The surface this nanobody covers on a Chryseobacterium DUF6876 family protein is made of helices and loops, with leucines and aromatic rings lying among polar and acidic side chains. Every structure and binding effect described here is a computed, presumably reasonable estimate, and none is measured.

Target: MMVRKALKNSANDLYDFYQYPEELHSYRGLISITLGIHDLITEENCSWILDVILENQQTLSDHNIQIWELYRIGQDTFNLTGSTDNGEVIFTCENQKFKSFWDYLQIIKKGYLLCLPVERNIY

Starting nanobody: EVQLVESGGGQVETGGSLRLSCQASGSVSGILLEAWFRQRPGKEREFVATIRVSDGITTYGSSVKGRFTISRDNAKSTVYLQMNSLKPEDTAVYYCYAKQKGSRSWGQGTQVTVSS

Modelled complex:
């Protein structure tokens, strides 16, 4: 009997259809977000992730490209990390209470834009 | 608003096959992606397969890859899940899912039971 591995159920796979540039949205007057991010935070009730990203830019803004990853560590419990494009972890926020069907989400910050991985090279 | 109705569930022996269907109705022209999820007894819903409407690109959960196939008949707004080589651990309620810009819809689910 093969050992069963845990499946990675990525929210990004459920939002993998934003193929063309769309008009950008403003998030709280502070940053631009793509249509994909706008839909994601509305549909998954996860705008708090954007708030954490924005609240920490005083110390992180020197990193023009930031890879933000939310990953499950338990039932209704997630960790959030921010990394550079080269993989260096520059931020960690542990033990966040959050309920979702999926186990993983990546959001990319490019300067003053938040986008999904599928949108990274569109804007 | 989109309504999704699953069909094709039932009981089947280990090693057997079933084909699930999900008929979409209502505002179907805006559907961008459809998917199947399942919920095993006592477990959270888990991803099974997706299909992107624009180009038919599919993705699969690792536990079903090679055994299950998602497909879509665009003219009928119907998505299918062909399930082959079924195992008892595939026993679950299977849910259809559709995503549009700014909204999502779930079906009511169809039971699949795989007996030893």
């Amino acid at each position: 009997m093969m050992v069963r591995k845990a499946l990675k159920n990525s929210a990004n796979d459920l939002y993998d259809f934003y193929q063309y540039p769309e008009e950008l949205h403003s998030y709280r007057g502070l940053i631009s977000i793509t249509l994909g991010i706008h839909d994601l935070i509305t549909e998954e009730n996860c705008s708090w992730i954007l708030d954490v990203i924005l609240e920490n830019q005083q110390t992180l803004s020197d990193h023009n490209i930031q890879i933000w990853e939310l990953y499950r560590i338990g039932q209704d419990t997630f960790n959030l990390t921010g990394s550079t494009d080269n993989g260096e972890v520059i931020f960690t926020c542990e033990n966040q209470k959050f309920k979702s069907f999926w186990d993983y989400l990546q959001i990319i910050k490019k300067g003053y834009l938040l986008c999904l991985p599928v949108e990274r090279n569109i804007y | 608003e989109v309504q999704l109705v699953e069909s094709g569930g039932g009981q089947v022996e280990t090693g057997g096959s079933l084909r699930l269907s999900c008929q979409a109705s209502g505002s179907v022209s805006g559907i961008l992606l459809e998917a199947w999820f399942r919920q095993r007894p006592g477990k959270e819903r888990e991803f099974v397969a997706t299909i992107r409407v624009s180009d038919g690109i599919t993705t699969y959960g690792s536990s079903v890859k090679g055994r299950f196939t998602i497909s879509r008949d665009n003219a009928k707004s119907t998505v299918y899940l062909q399930m082959n080589s079924l195992k008892p651990e595939d026993t679950a309620v299977y849910y259809c899912y559709a995503k549009q810009k700014g909204s999502r819809s779930w079906g009511q689910g169809t039971q699949v039971t795989v007996s030893s």

Numbering runs sequentially along each chain, without an antibody scheme. At the start, binder Leu32, Leu33 and Lys99 gather around target Phe17, while binder Arg52, Lys101 and Arg104 form salt bridges with target Asp16, Glu22 and Glu44, respectively.

## Trial 1: Position 101

What does p.Lys101Arg do in CDR3?

Prediction: It is advantageous and gives the current lead. Arginine still rests against target Leu35, but the salt bridge to target Glu22 goes, as does binder Ser103's backbone hydrogen bond to target Glu43. These losses leave the gain unexplained.

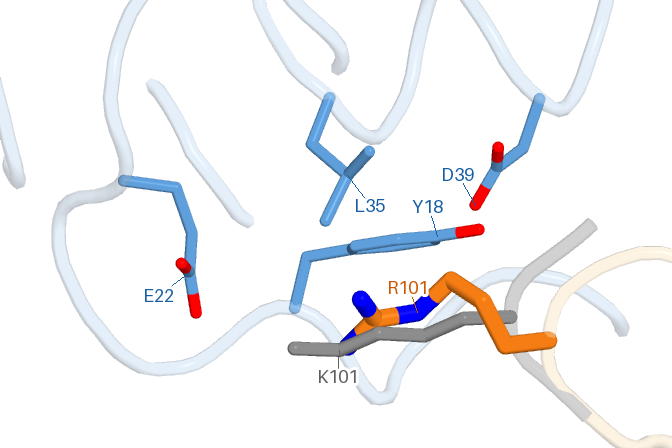
The p.Lys101Arg edit, old side chain gray and new orange, with target Tyr18, Glu22, Leu35 and Asp39 in blue. In every panel, a dashed line is a polar contact in that particular model; the text follows the consensus of the predictions, so the two can differ.

## Trial 2: CDR1 and CDR3

How does p.Leu32Phe/p.Tyr97Phe/p.Arg101Lys/p.Gly102Leu fare?

Prediction: It is severely damaging, and no reliable pose emerges. The replaced residues contact target Phe17, Leu14, Leu35 and Glu43, respectively, so the blame could lie with any of them.

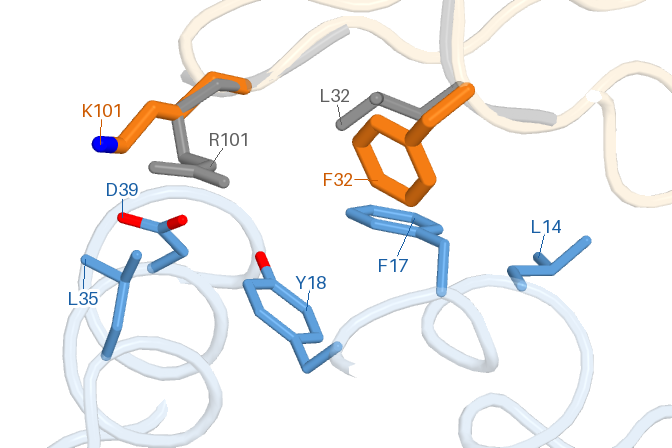
Edits p.Arg101Lys/p.Leu32Phe, overlaid on the earlier pose, with target Phe17 and Leu35.

## Trial 3: Position 59

Does p.Thr59Asn matter in CDR2?

Prediction: It is neutral and is not kept. Asparagine's amide turns a glancing contact with target Asp13 into a hydrogen bond, which may only replace bonds to water.

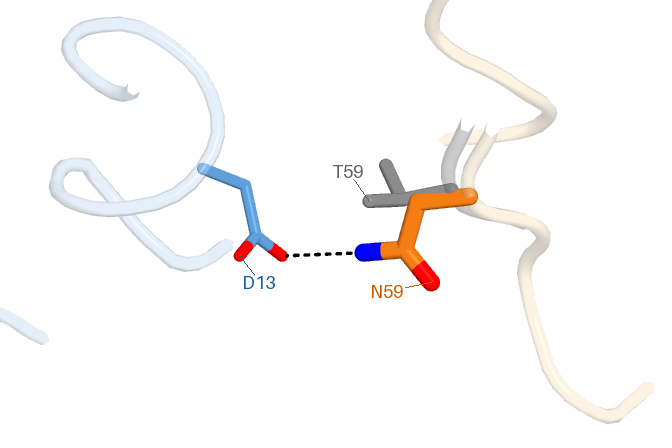
Edit p.Thr59Asn with target Asp13.

## Trial 4: Position 50

What follows from p.Thr50Lys?

Prediction: The calculation favors it, and it joins the current lead. Threonine only grazes target Asp13 and Leu14, whereas the longer, positive lysine hydrogen-bonds to the Asp13 backbone and forms a salt bridge with target Asp16. Reach and charge probably both help. Binder Glu46 also pairs with target Lys8.

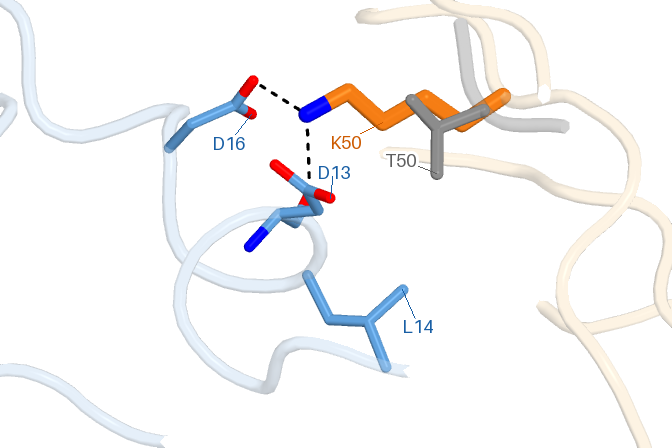
Edit p.Thr50Lys with target Asp13, Leu14 and Asp16.

## Trial 5: Position 102

What if p.Gly102Ser adds a small side chain?

Prediction: It is tolerated, without displacing the current lead. Target Glu43 loses its hydrogen bond to the glycine backbone and its salt bridge to binder Lys99, apparently at little cost.

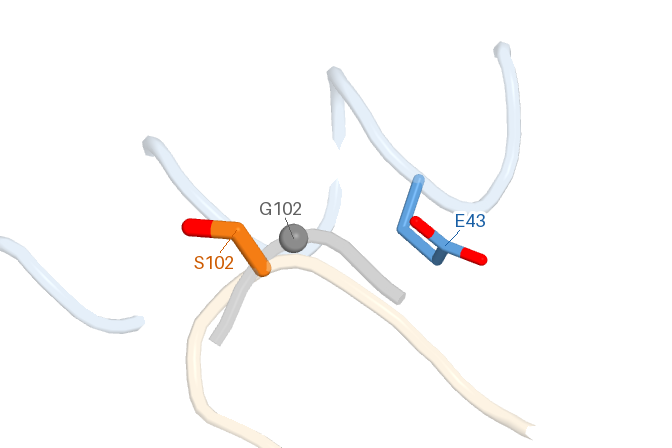
Edit p.Gly102Ser with target Glu43.

## Trial 6: Across the loops

What comes of p.Glu34Met/p.Ile57Asp/p.Gly102Ser/p.Ser103Gly?

Prediction: This set outperforms the current lead in silico and replaces it. The backbone bond to target Glu43 moves from binder position 102 to Gly103, perhaps helped by glycine's flexibility. However, binder Lys99 loses its bridge to Glu43, Met34 makes no lasting contact, and Asp57 brings negative charge near target Asp16. The contacts do not readily explain the gain.

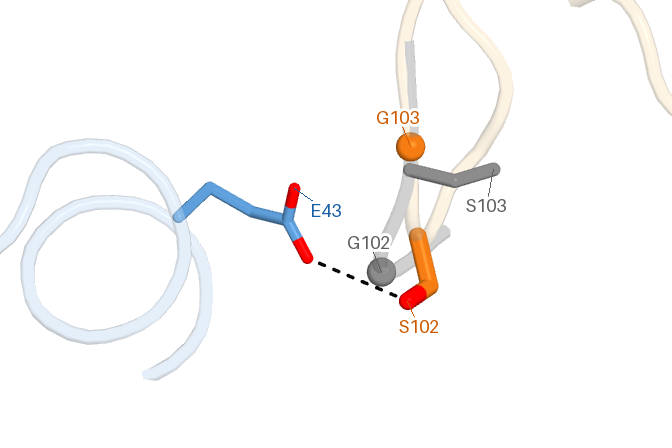
Edits p.Gly102Ser/p.Ser103Gly with target Glu43.

## Trial 7: Charge and bulk

How does the complex respond to p.Leu33Glu/p.Ser54Arg/p.Ser102Ile/p.Arg104Phe?

Prediction: It is strongly destabilized, with no dependable pose. In the current lead, Leu33 lies against target Leu14 and Phe17, a greasy patch likely to suit glutamate poorly. Binder Ser54's bond to target Gln19 and Arg104's bridge to target Glu44 are also at stake.

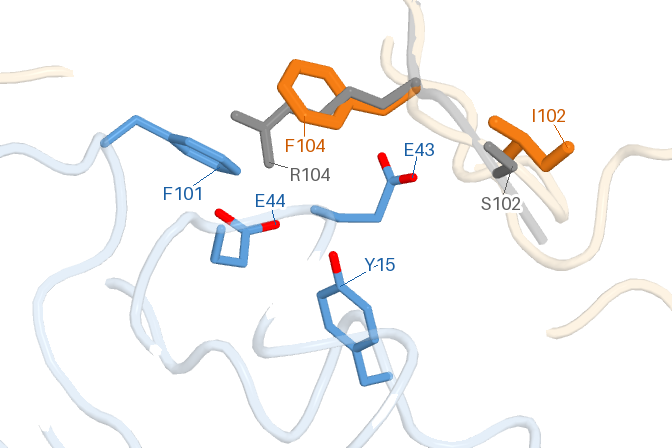
Edits p.Arg104Phe/p.Ser102Ile, overlaid on the earlier pose, with target Glu43 and Glu44.

## Trial 8: Position 32

What happens with p.Leu32Asn in CDR1?

Prediction: It is tolerated but not adopted. Like leucine, the similarly sized asparagine leans on target Phe17, suggesting this spot need not be hydrophobic. Binder Arg40 also comes near the like-charged target Lys8.

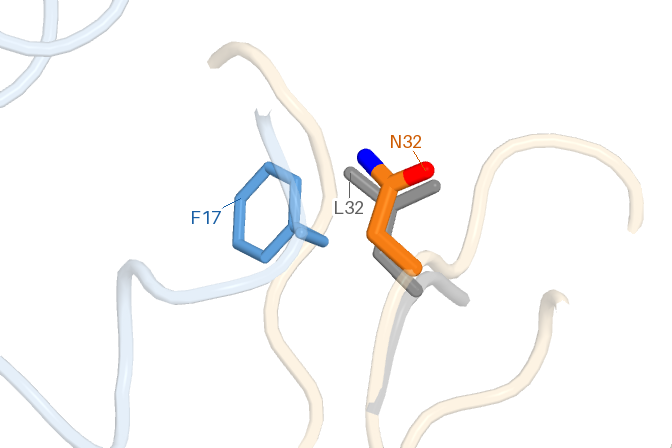
Edit p.Leu32Asn with target Phe17.

## Trial 9: Within CDR3

Where does p.Tyr97Phe/p.Ser102Gly/p.Gly103Asn/p.Arg104Gly take the design?

Prediction: It is heavily disfavored by the calculation. Phe97 keeps the contact with target Leu14, the backbone bond to target Glu43 returns to position 102, and binder Lys99 regains its bridge there. The bridge to target Glu44 and binder Arg52's packing against target Asp16 vanish, but no single cause is isolated.

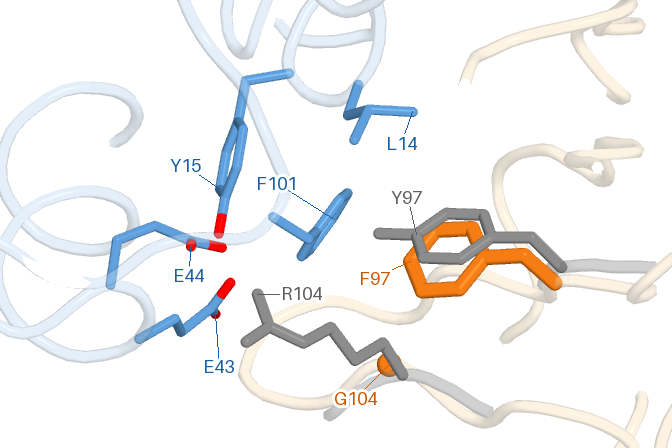
Edits p.Arg104Gly/p.Tyr97Phe with target Leu14 and Glu44.

## Trial 10: Rings

What about introducing rings with p.Leu33Phe/p.Arg52His/p.Lys99Tyr/p.Ser102His?

Prediction: The combination is very damaging and leaves the pose uncertain. Binder Leu33, Arg52 and Lys99 all touch target Phe17, so rings may crowd it. Histidine, shorter and mostly uncharged, is also unlikely to reproduce Arg52's bridge to target Asp16.

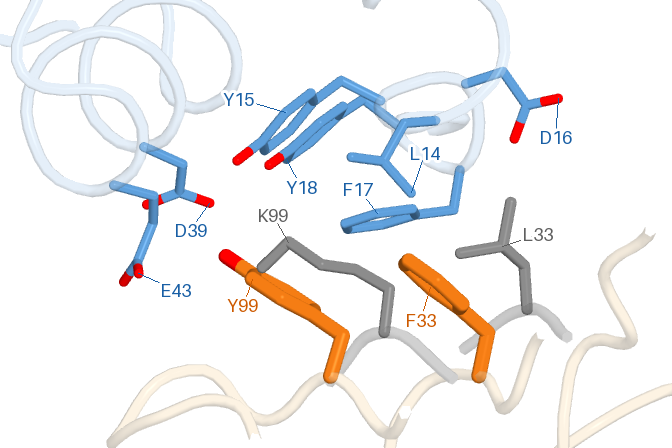
Edits p.Lys99Tyr/p.Leu33Phe with target Leu14, Tyr15 and Phe17.

## Trial 11: Position 55

Does p.Asp55Ser make a difference?

Prediction: It greatly underperforms the current lead in silico. Aspartate only brushes target Gln19, and serine has no consistent partner. Elsewhere, binder Phe47 loses its backbone bond to target Asn9. Asp55 might support CDR2's shape, since its direct contact hardly explains the drop.

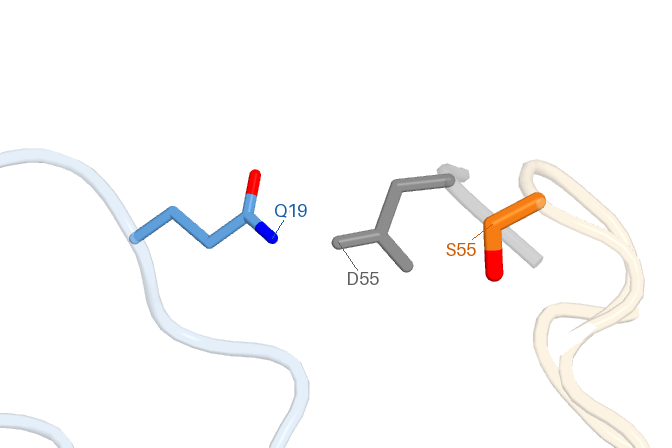
Edit p.Asp55Ser with target Gln19.

## Trial 12: Position 33 and CDR3

What is the effect of p.Leu33Pro/p.Tyr97Met/p.Arg101Asn/p.Arg104Gln?

Prediction: The edits sharply destabilize the modelled complex, leaving no trustworthy pose. In the current lead, Arg101 and Arg104 pair with target Asp39 and Glu44, salt bridges that neutral amides cannot make. Replacing binder Leu33 and Tyr97 may also disturb packing around target Leu14.

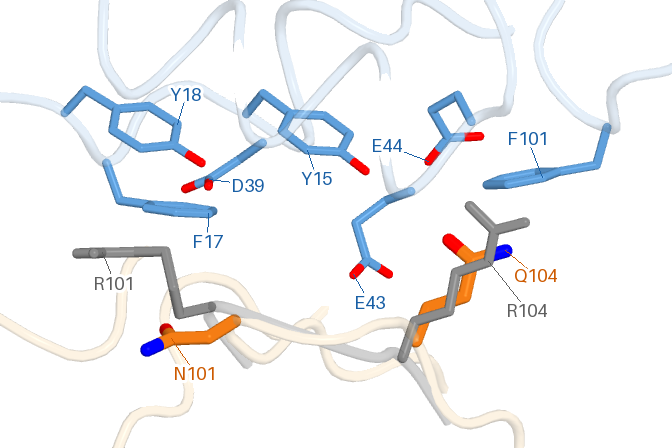
Edits p.Arg101Asn/p.Arg104Gln, overlaid on the earlier pose, with target Asp39 and Glu44.

## Trial 13: Position 50 and CDR3

How does p.Lys50Thr/p.Ser102Gly/p.Gly103Ser/p.Arg104Lys compare?

Prediction: The calculation strongly disfavors it. Binder Ser103 and Lys104 preserve links to target Glu43 and Glu44, but Thr50 gives up the bridge to target Asp16, a plausible contributor given trial 4. Binder Arg45 also loses its backbone bond to target Asn9.

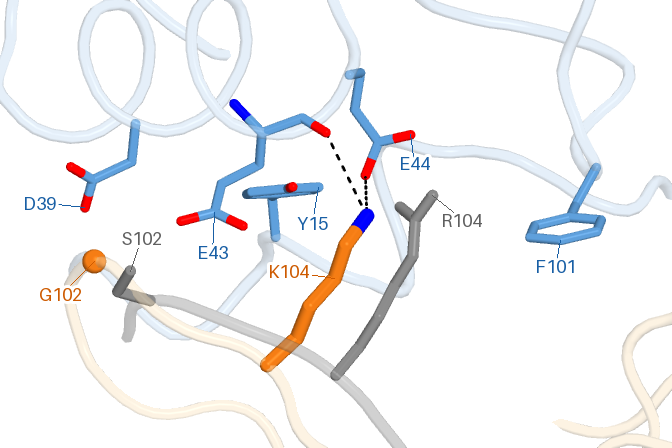
Edits p.Arg104Lys/p.Ser102Gly with target Asp39, Glu43 and Glu44.

## Trial 14: Position 32 and CDR3

What does p.Leu32Asn/p.Gln100Arg/p.Ser102His/p.Arg104Ser change?

Prediction: It stabilizes the modelled complex and becomes the current lead. His102 hydrogen-bonds to target Glu43, which serine scarcely reaches, while Asn32 stays against target Phe17 and Arg100 skims that ring. Binder Arg52 and Asp55 gain packing and a hydrogen bond, respectively, with target Gln19. Together these may outweigh the lost bridge from position 104 to target Glu44.

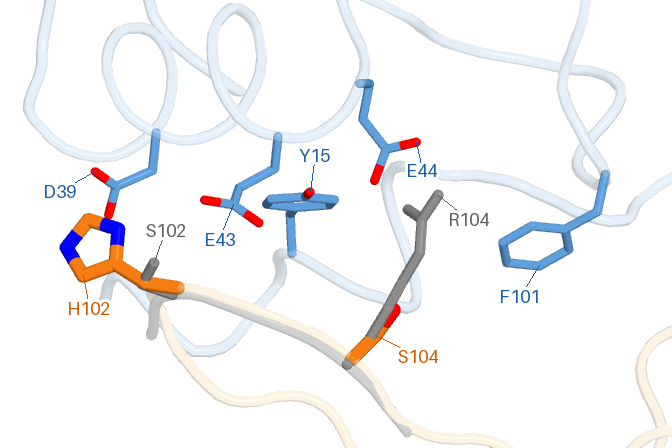
Edits p.Arg104Ser/p.Ser102His with target Glu43 and Glu44.

## Trial 15: Redistributing charge

How does p.Leu33Arg/p.Lys50Glu/p.Arg101Gln/p.Gly103Glu perform?

Prediction: It is highly damaging, and the nanobody cannot be placed reliably. Glutamates replace the partners of target Asp16 and Glu43, probably causing repulsion. Gln101 lacks the charge to pair with target Asp39, and Arg33 brings charge to a hydrophobic contact.

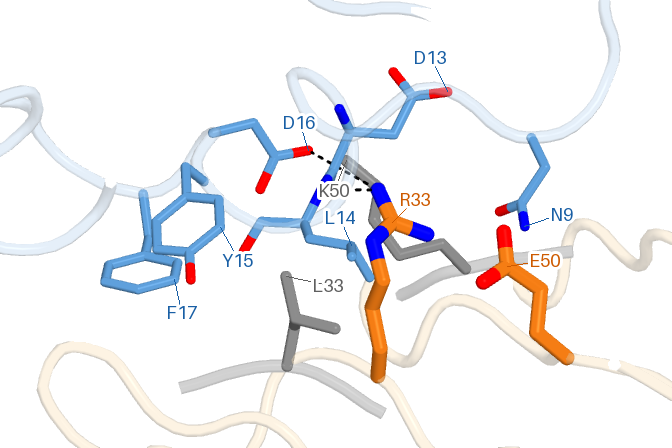
Edits p.Leu33Arg/p.Lys50Glu with target Leu14, Asp16 and Phe17.

## Trial 16: All three CDRs

What results from p.Asn32Leu/p.Thr59Met/p.Tyr97Phe/p.Arg101Lys?

Prediction: It underperforms in silico by a wide margin. Packing at the edited sites persists, and Met59 settles against target Asp13. However, Lys101 lacks arginine's bridge to target Asp39, and binder Asp55 loses its bond to target Gln19, suggesting that packing cannot replace these polar links.

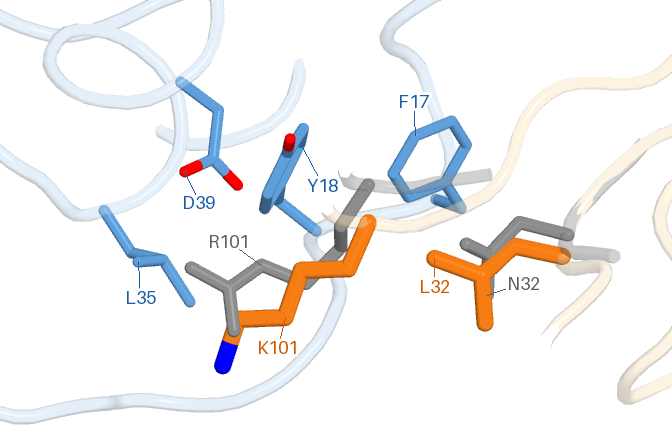
Edits p.Arg101Lys/p.Asn32Leu with target Phe17, Leu35 and Asp39.

## Trial 17: Position 103

What does a branched side chain do in p.Gly103Ile?

Prediction: It is disfavored. Position 103 loses its backbone bond to target Glu43, perhaps because isoleucine restricts the loop, and binder Asp55 releases target Gln19. New links from binder Lys99 and His102 to target Glu43 apparently do not compensate.

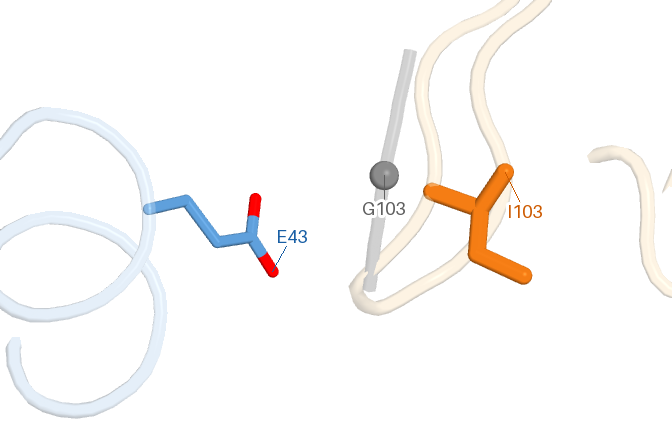
Edit p.Gly103Ile with target Glu43.

## What this target wants

The best design comes from trial 14 and carries forward trials 1, 4 and 6, with histidine now at position 102. It far outperforms the start in silico, and its interface is confidently predicted.

Final nanobody: EVQLVESGGGQVETGGSLRLSCQASGSVSGINLMAWFRQRPGKEREFVAKIRVSDGDTTYGSSVKGRFTISRDNAKSTVYLQMNSLKPEDTAVYYCYAKRRHGSSWGQGTQVTVSS

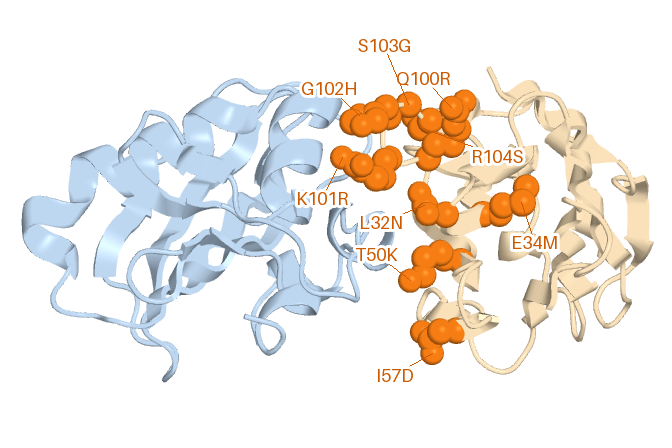
The final complex, target pale blue and binder pale orange, with side chains that differ from the start as orange spheres.

The predictions favor hydrophobic cover for target Leu14, Phe17 and Phe101, supplied by binder Leu33, Phe37, Tyr97, Trp106 and the stem of Lys99. Binder position 32 can be polar.

They also favor long, positive side chains facing target aspartates: binder Lys50 and Arg52 at Asp16, and Arg101 at Asp39. Hydrogen bonds complete the interface, from binder Ser54 and Asp55 to target Gln19, from binder His102 and the Gly103 backbone to target Glu43, and from the framework backbone to target Asn9. A bridge to target Glu44 appears optional.

The calculations argue against serine at binder position 55, isoleucine at 103 and, less directly, acids at 50 or 103. Every variant replacing Leu33, Tyr97 or Arg101 fares much worse, although always alongside other edits.